The starting design is a nanobody directed at an acyl carrier protein from Actinomycetota. Its structures, and every change in binding described here, are computed rather than measured.

Target: MFRKIQSILAERLGKDPEEITMESLLNEDLEVDSLDLVDLSMTLEDEYGIDILEGDTGEVITVGDVIRLVLDRLLEREGEVK

Starting design: DVQLQESGGGSVQAGGSLTLSCTASGLVLSIDATGWYRQAPGKERELIATIFFDGGTNYKDSVQGRFIITRDNTGDNTKSTVTLQMNRLKPEDTAVYYCNTLDFDDGTSTWGQGTRVTVSS

This is the structural model for those sequences.
């Protein structure tokens, strides 16, 4: 279901992908700092063809929140075409 | 692959209700989100309601409080039905309504053919 985001997080953060769950806290569990957030955002933008850094992301605390953000941006993109 | 069937469209007077259904078949376990969209004549298609893999929902302001998106998965993993309950309908809700499903891992999406809703004043 979310293997791609799990793999991206593991590679970028140097974490074990099997220890990353939907409930994992970005800061407290995965130790994501502000530089990591920018790097992850750019990686996700490139991977999925969406805009994250220029938009209002709302409150993003968990891995599940990241997945929902990406899904929301993909759905919005689909609505803009045809 | 996932295949979609929309149903439930029709004509109703303002203030009435309609229930739209989007039934997905095939690889339904790959569906991570389903969105309902609408396209009024001469306008761009707009996303109006979303249901995510965990049951969370999101609504466009124009339908918040009037439309309710829900999901019912069958126990055999071959069918998933997403329902849009539309209440207190207004003539402005007249449009063709579409559902779309997304697979998060590869970013692929599947569209239905649309179902027409007409709301008379």
């Amino acid at each position: 279901m979310f293997r791609k985001i799990q793999s991206i997080l593991a590679e970028r953060l140097g974490k074990d992908p099997e220890e990353i769950t939907m409930e994992s806290l970005l800061n407290e569990d995965l130790e994501v700092d502000s530089l990591d957030l920018v790097d992850l955002s750019m990686t996700l933008e490139d991977e999925y063809g969406i805009d994250i850094l220029e938009g209002d992301t709302g409150e993003v605390i968990t891995v599940g929140d990241v997945i929902r953000l990406v899904l929301d941006r993909l759905l919005e993109r689909e609505g803009e075409v045809k | 692959d996932v295949q979609l069937q929309e149903s439930g469209g029709g004509s109703v007077q303002a203030g009435g209700s309609l229930t739209l259904s989007c039934t997905a078949s095939g690889l339904v376990l790959s569906i991570d989100a389903t969105g309902w969209y609408r396209q009024a004549p001469g306008k761009e298609r707009e996303l109006i309601a979303t249901i995510f893999f965990d049951g969370g929902t999101n609504y466009k302001d124009s339908v918040q409080g009037r439309f309710i998106i829900t999901r019912d998965n069958t126990g055999d993993n071959t069918k998933s039905t997403v329902t849009l309950q539309m209440n207190r309908l207004k003539p402005e809700d007249t449009a063709v309504y579409y559902c779309n499903t997304l697979d998060f891992d590869d970013g692929t999406s599947t569209w239905g053919q649309g179902t027409r809703v007409t709301v008379s004043s």

Residues are numbered sequentially along each chain, not by an antibody scheme. The nanobody lies along the target helix bearing L71 and L75. Its CDR2 reaches target M22, I67 and R68, its CDR3 extends to the target's N-terminus, and framework Y37 and W111 meet the far end of the helix. Mutations are always in the binder, and each is tested on the current lead, the best design so far.

## Step 1: position 104

F104 in CDR3 nestles among target F2, I5, Y48, I67, V70 and L71. What does F to Y at position 104 do?

Result: Computed binding holds level, and the starting design stays. The tyrosine settles against target M1, Y48 and L74, apparently trading one set of contacts for a comparable one.

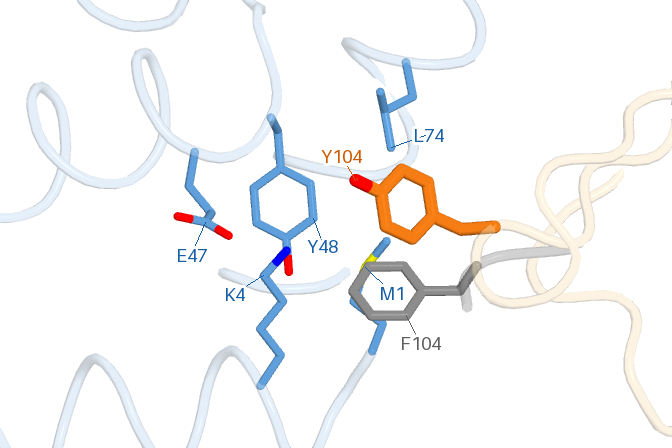
F to Y at 104 near target M1, Y48 and L74, old binder overlaid on the new pose, with the old side chain gray, the new orange and target residues blue. In every panel, a dashed line is a polar contact in that particular model; the description keeps to bonds found in a majority of the models.

## Step 2: positions 35 and 102

G35 in CDR1 grazes target L75, while L102 in CDR3 touches target L71, L74 and L75. What follows from G to D at position 35 with L to F at position 102?

Result: This is a poorer predicted binder, with no reliable pose, and is dropped. A charge beside a leucine could be costly, but the two mutations cannot be separated.

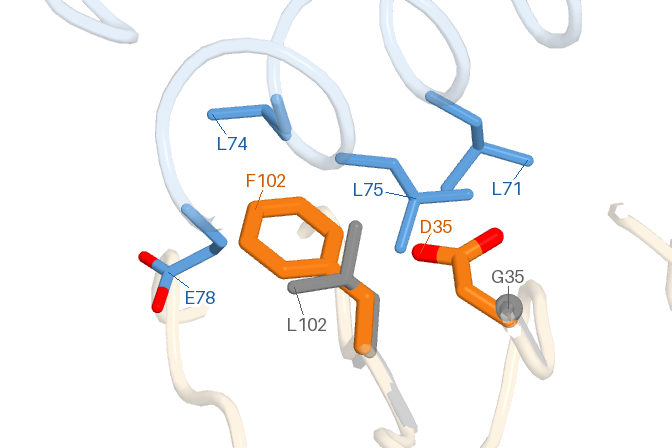
G to D at 35 and L to F at 102, overlaid on the earlier pose near target L71, L74 and L75.

## Step 3: position 107

G107 in CDR3 makes no consistent target contact. How does G to S at position 107 fare?

Result: Computed binding is essentially unchanged, and the glycine stays. Serine also stays clear of the target, which probably explains the indifference.

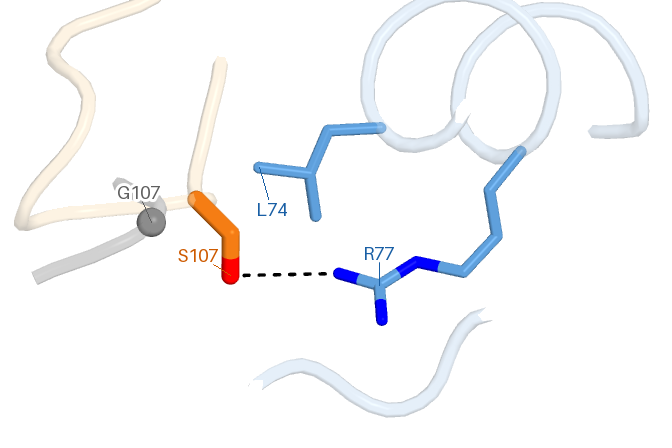
G to S at 107, with target L74 and R77.

## Step 4: position 105

D105 in CDR3 touches target M1 and hydrogen-bonds to the backbone of target R3. What does D to E at position 105 change?

Result: Predicted binding is about the same, so the aspartate stays. Glutamate only brushes target M1 and K4, but keeping a negative charge near this basic stretch may suffice.

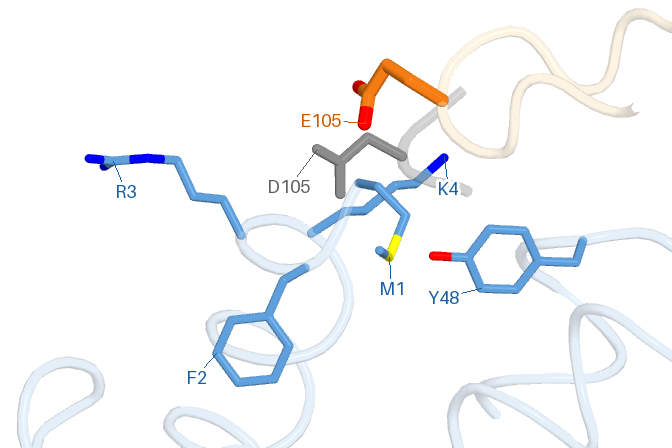
D to E at 105 beside target M1, R3 and K4.

## Step 5: position 35

G35 makes only glancing contact with target L75. What comes of G to V at position 35?

Result: Computed binding goes down sharply, no dependable pose emerges, and valine is rejected. There may be no room for a side chain here, even a hydrophobic one.

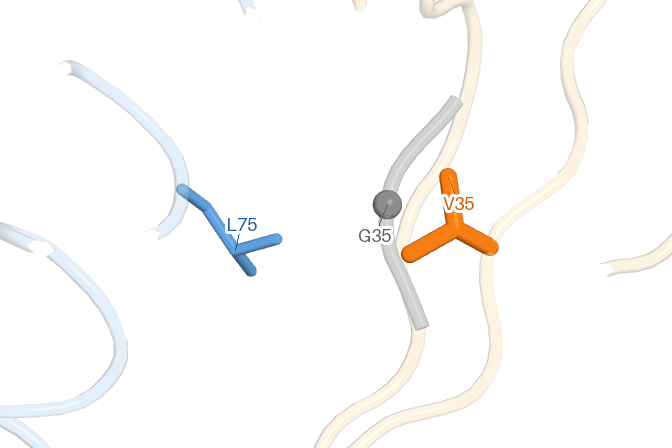
G to V at 35 beside target L75.

## Step 6: position 102

L102 rests against target L71, L74 and L75. How does L to Y at position 102 fare?

Result: The variant is a better predicted binder and becomes the current lead. Tyrosine keeps target L74 and L75 and reaches E78 in place of L71, while binder R45 gains a hydrogen bond to the backbone of target G79. A ring with a polar tip plausibly suits this border between leucines and charged residues.

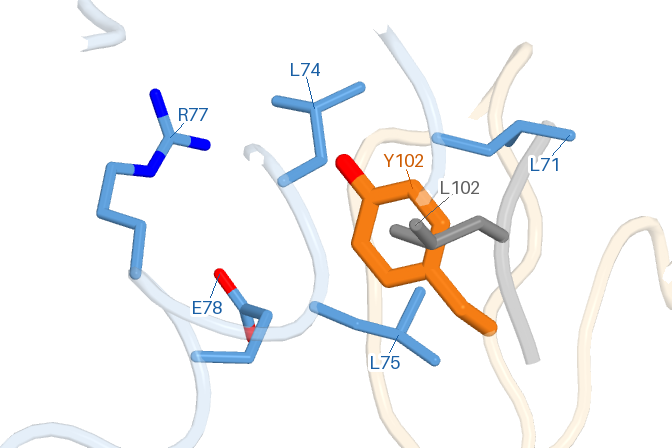
L to Y at 102 among target L74, L75 and E78.

## Step 7: position 54

D54 in CDR2 forms a salt bridge with target R68. What does D to S at position 54 do?

Result: Computed binding goes down, and serine is discarded. It hardly reaches target R68, and seems to give up the salt bridge with nothing in exchange.

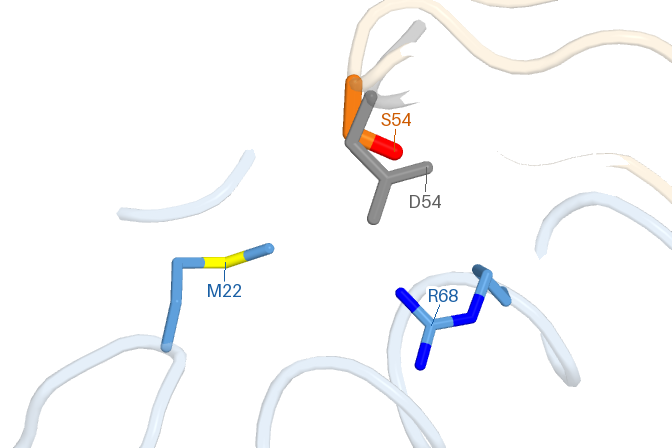
D to S at 54 near target M22 and R68.

## Step 8: position 52

F52 in CDR2 covers target R68, L71 and D72. What follows from F to D at position 52?

Result: This is a much poorer predicted binder, so the phenylalanine stays. Aspartate retains only target R68. It likely leaves target L71 less covered and puts a like charge near target D72.

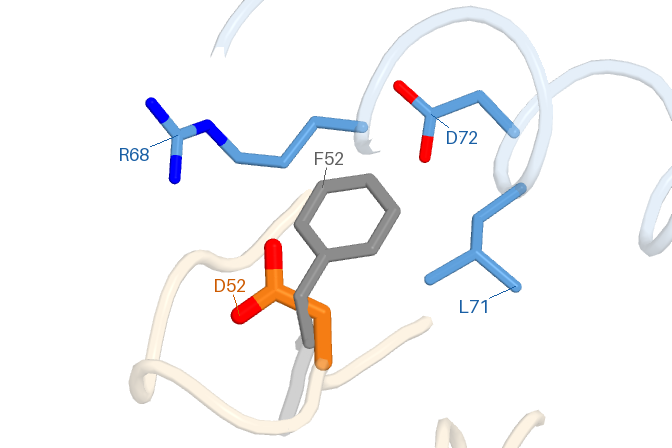
F to D at 52 facing target R68, L71 and D72.

## Step 9: position 50

T50 in CDR2 leans on target L75. What does T to R at position 50 bring?

Result: Computed binding hardly moves, and the mutation is not kept. Arginine still touches target L75 and forms salt bridges with target D72 and E76. The cost of removing water from these charges may cancel the gain.

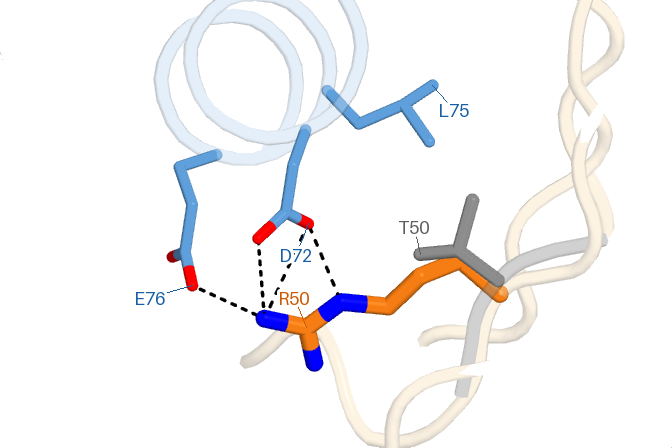
T to R at 50 with target D72, L75 and E76.

## Step 10: position 54

D54 still pairs with target R68. How does D to I at position 54 fare?

Result: Computed binding goes up, making this the current lead. Isoleucine lies against target M22, I67 and R68, while binder F53 loses its hold on the target and the backbone of binder G55 hydrogen-bonds to target R68. Hydrophobic packing apparently more than replaces the salt bridge, which serine could not do.

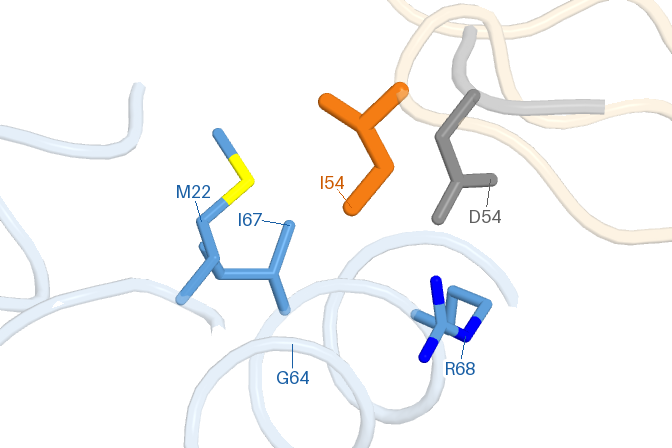
D to I at 54 against target M22, I67 and R68.

## Step 11: positions 35 and 105

G35 skims target L75, and D105 now forms a salt bridge with target K4. What comes of G to I at position 35 with D to E at position 105?

Result: A far poorer predicted binder emerges, without a trustworthy pose, and both mutations are dropped. Isoleucine is the likelier cause, since glutamate alone was neutral in an earlier design and every replacement of G35 has accompanied a lost pose.

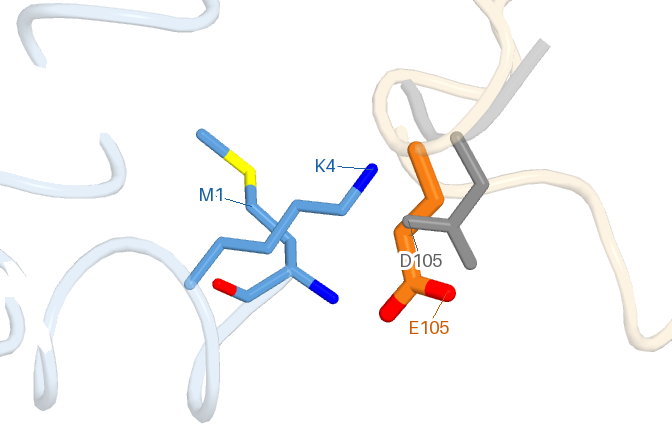
D to E at 105, overlaid on the earlier pose near target M1 and K4.

## Step 12: position 50

In the current lead, T50 only lightly contacts target D72 and L75. What does T to R at position 50 do here?

Result: Computed binding goes down steeply, no convincing pose is found, and threonine stays. The only difference from the step 9 variant is I54, so CDR2 may now sit in a way that leaves arginine no room, though the contacts do not establish this.

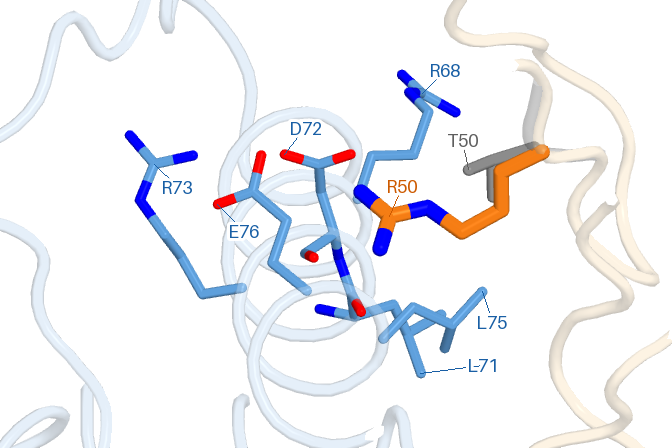
T to R at 50, overlaid on the earlier pose near target D72, L75 and E76.

## Step 13: positions 52 and 104

F52 covers target R68, L71 and D72, while F104 now touches target M1, K4, Y48, L71 and L74. What follows from F to Y at position 52 with F to M at position 104?

Result: The pair gives a better predicted binder, which becomes the current lead. Y52 keeps a ring against target R68 and L71, and M104 fits among target I5, Y48, I67, V70 and L71. Flexible methionine may suit that hydrophobic pocket, but neither mutation can be credited alone.

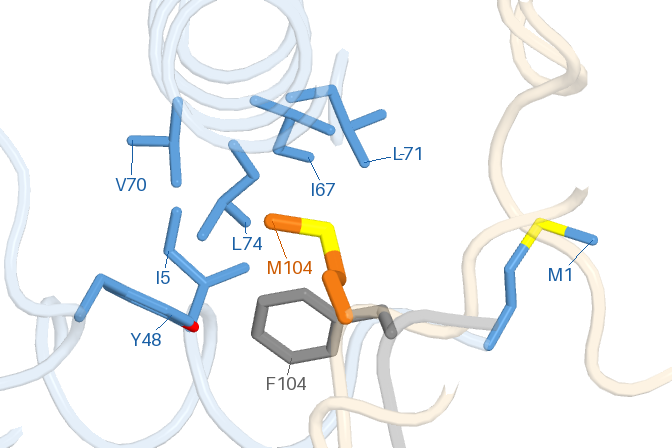
F to M at 104 among target I5, Y48, I67, V70 and L71.

## Step 14: position 105

D105 now touches target F2 and R3 and hydrogen-bonds to the backbone of target R3 and K4. What does D to L at position 105 do?

Result: Computed binding goes down a long way, and leucine is rejected. It makes no lasting target contact. Unlike aspartate or glutamate, its side chain can neither accept hydrogen bonds nor complement nearby positive charges, which probably accounts for the loss.

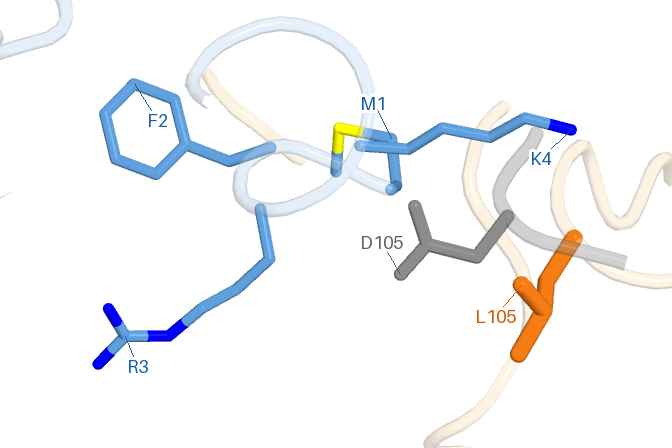
D to L at 105 near target F2, R3 and K4.

## Step 15: position 28

V28 in CDR1 has no regular contact with the target. How does V to I at position 28 fare?

Result: Predicted binding stays level, and valine remains. Isoleucine is likewise outside the interface, so its extra carbon presumably has nothing to meet.

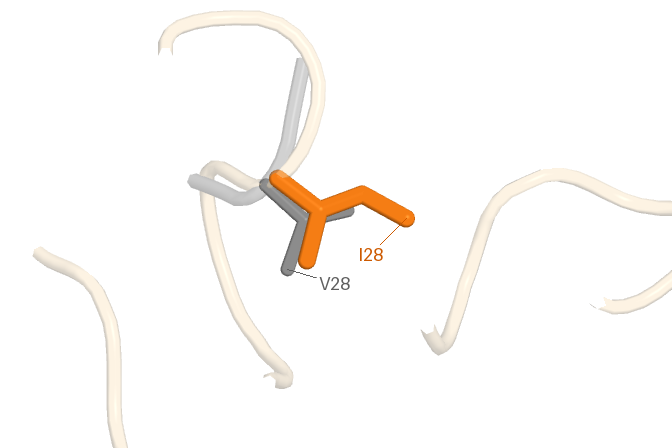
V to I at 28, with no target residue close enough to draw.

## Step 16: position 54

I54 contacts target M22, G64, I67 and R68. What does I to V at position 54 change?

Result: Computed binding is much the same, so isoleucine stays. Valine touches target F2, M22 and I67, suggesting that either branched hydrophobic side chain can serve this patch.

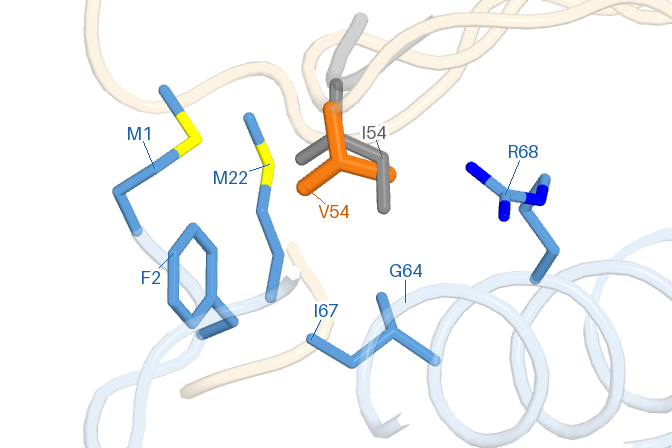
I to V at 54 near target F2, M22 and I67.

## Step 17: position 32

D32 in CDR1 sits against target M1 and L71. What comes of D to W at position 32?

Result: This is a poorer predicted binder and is set aside. Tryptophan adds target F2 and I67, but binder M104 loses target I67, and binder D105 loses target F2 and its hydrogen bond to target R3. The bulky ring seems to displace useful neighbours.

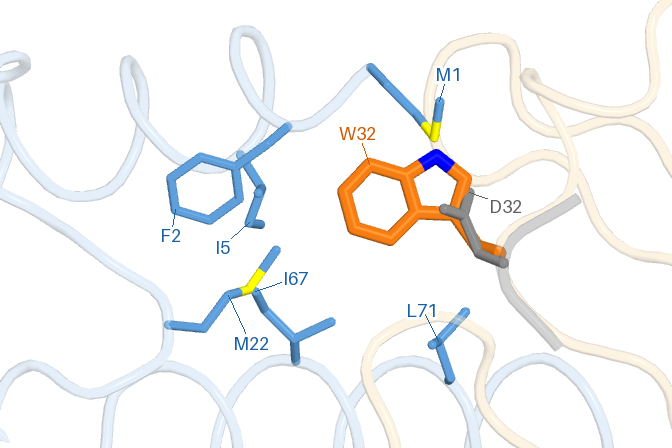
D to W at 32 among target M1, F2, I67 and L71.

## Step 18: position 104

M104 occupies the pocket lined by target I5, Y48, I67, V70 and L71. What does M to P at position 104 do?

Result: Computed binding goes down heavily, and methionine stays. Proline reaches only target M1, and binder D105 loses its hydrogen bond to target R3. Proline is probably too short for this site and may also distort the loop.

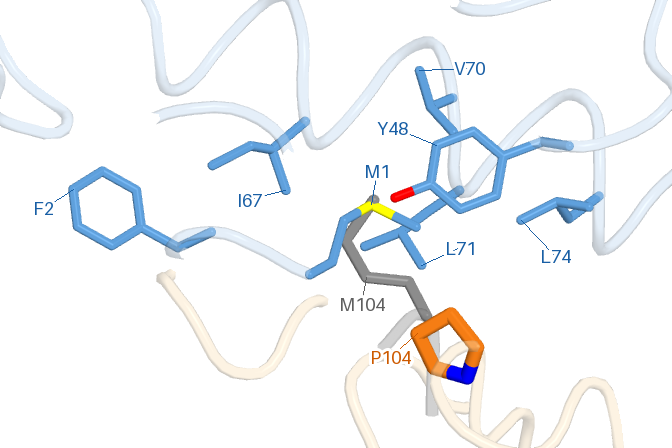
M to P at 104 with target M1, Y48, I67 and L71.

## The resulting design

The best design comes from step 13 and carries F to Y at position 52, D to I at position 54, L to Y at position 102 and F to M at position 104. It is a far better predicted binder than the start, with a confidently modelled interface.

Final design: DVQLQESGGGSVQAGGSLTLSCTASGLVLSIDATGWYRQAPGKERELIATIYFIGGTNYKDSVQGRFIITRDNTGDNTKSTVTLQMNRLKPEDTAVYYCNTYDMDDGTSTWGQGTRVTVSS

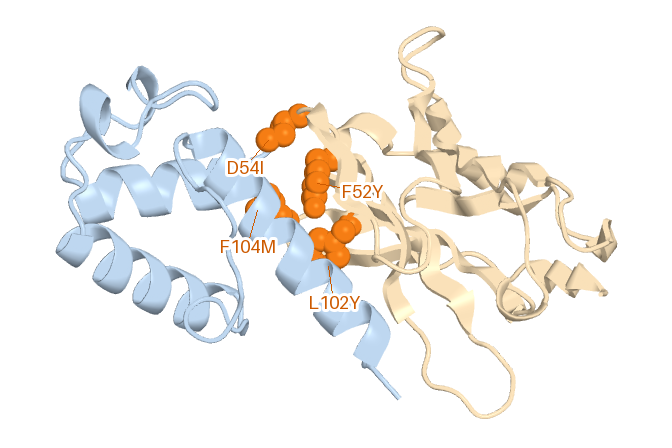
The final complex, target pale blue and binder pale orange, with side chains changed from the start as orange spheres.

## What this target wants

The predictions favor covering the target's hydrophobic surface from I67 to L75 while meeting its polar edges. On the binder, that means an aromatic ring at 52 over target R68 and L71, isoleucine or valine at 54 against target M22 and I67, and tyrosine at 102 toward target L74, L75 and E78. Position 104 suits a sizeable, largely hydrophobic side chain near target Y48, and 105 an acidic one near target R3 and K4.

They also favor keeping glycine at 35, and avoiding tryptophan at 32, aspartate at 52, serine at 54, proline at 104, leucine at 105, and arginine at 50 once I54 is present. Added contacts need not raise predicted binding, particularly when neighbouring residues lose theirs.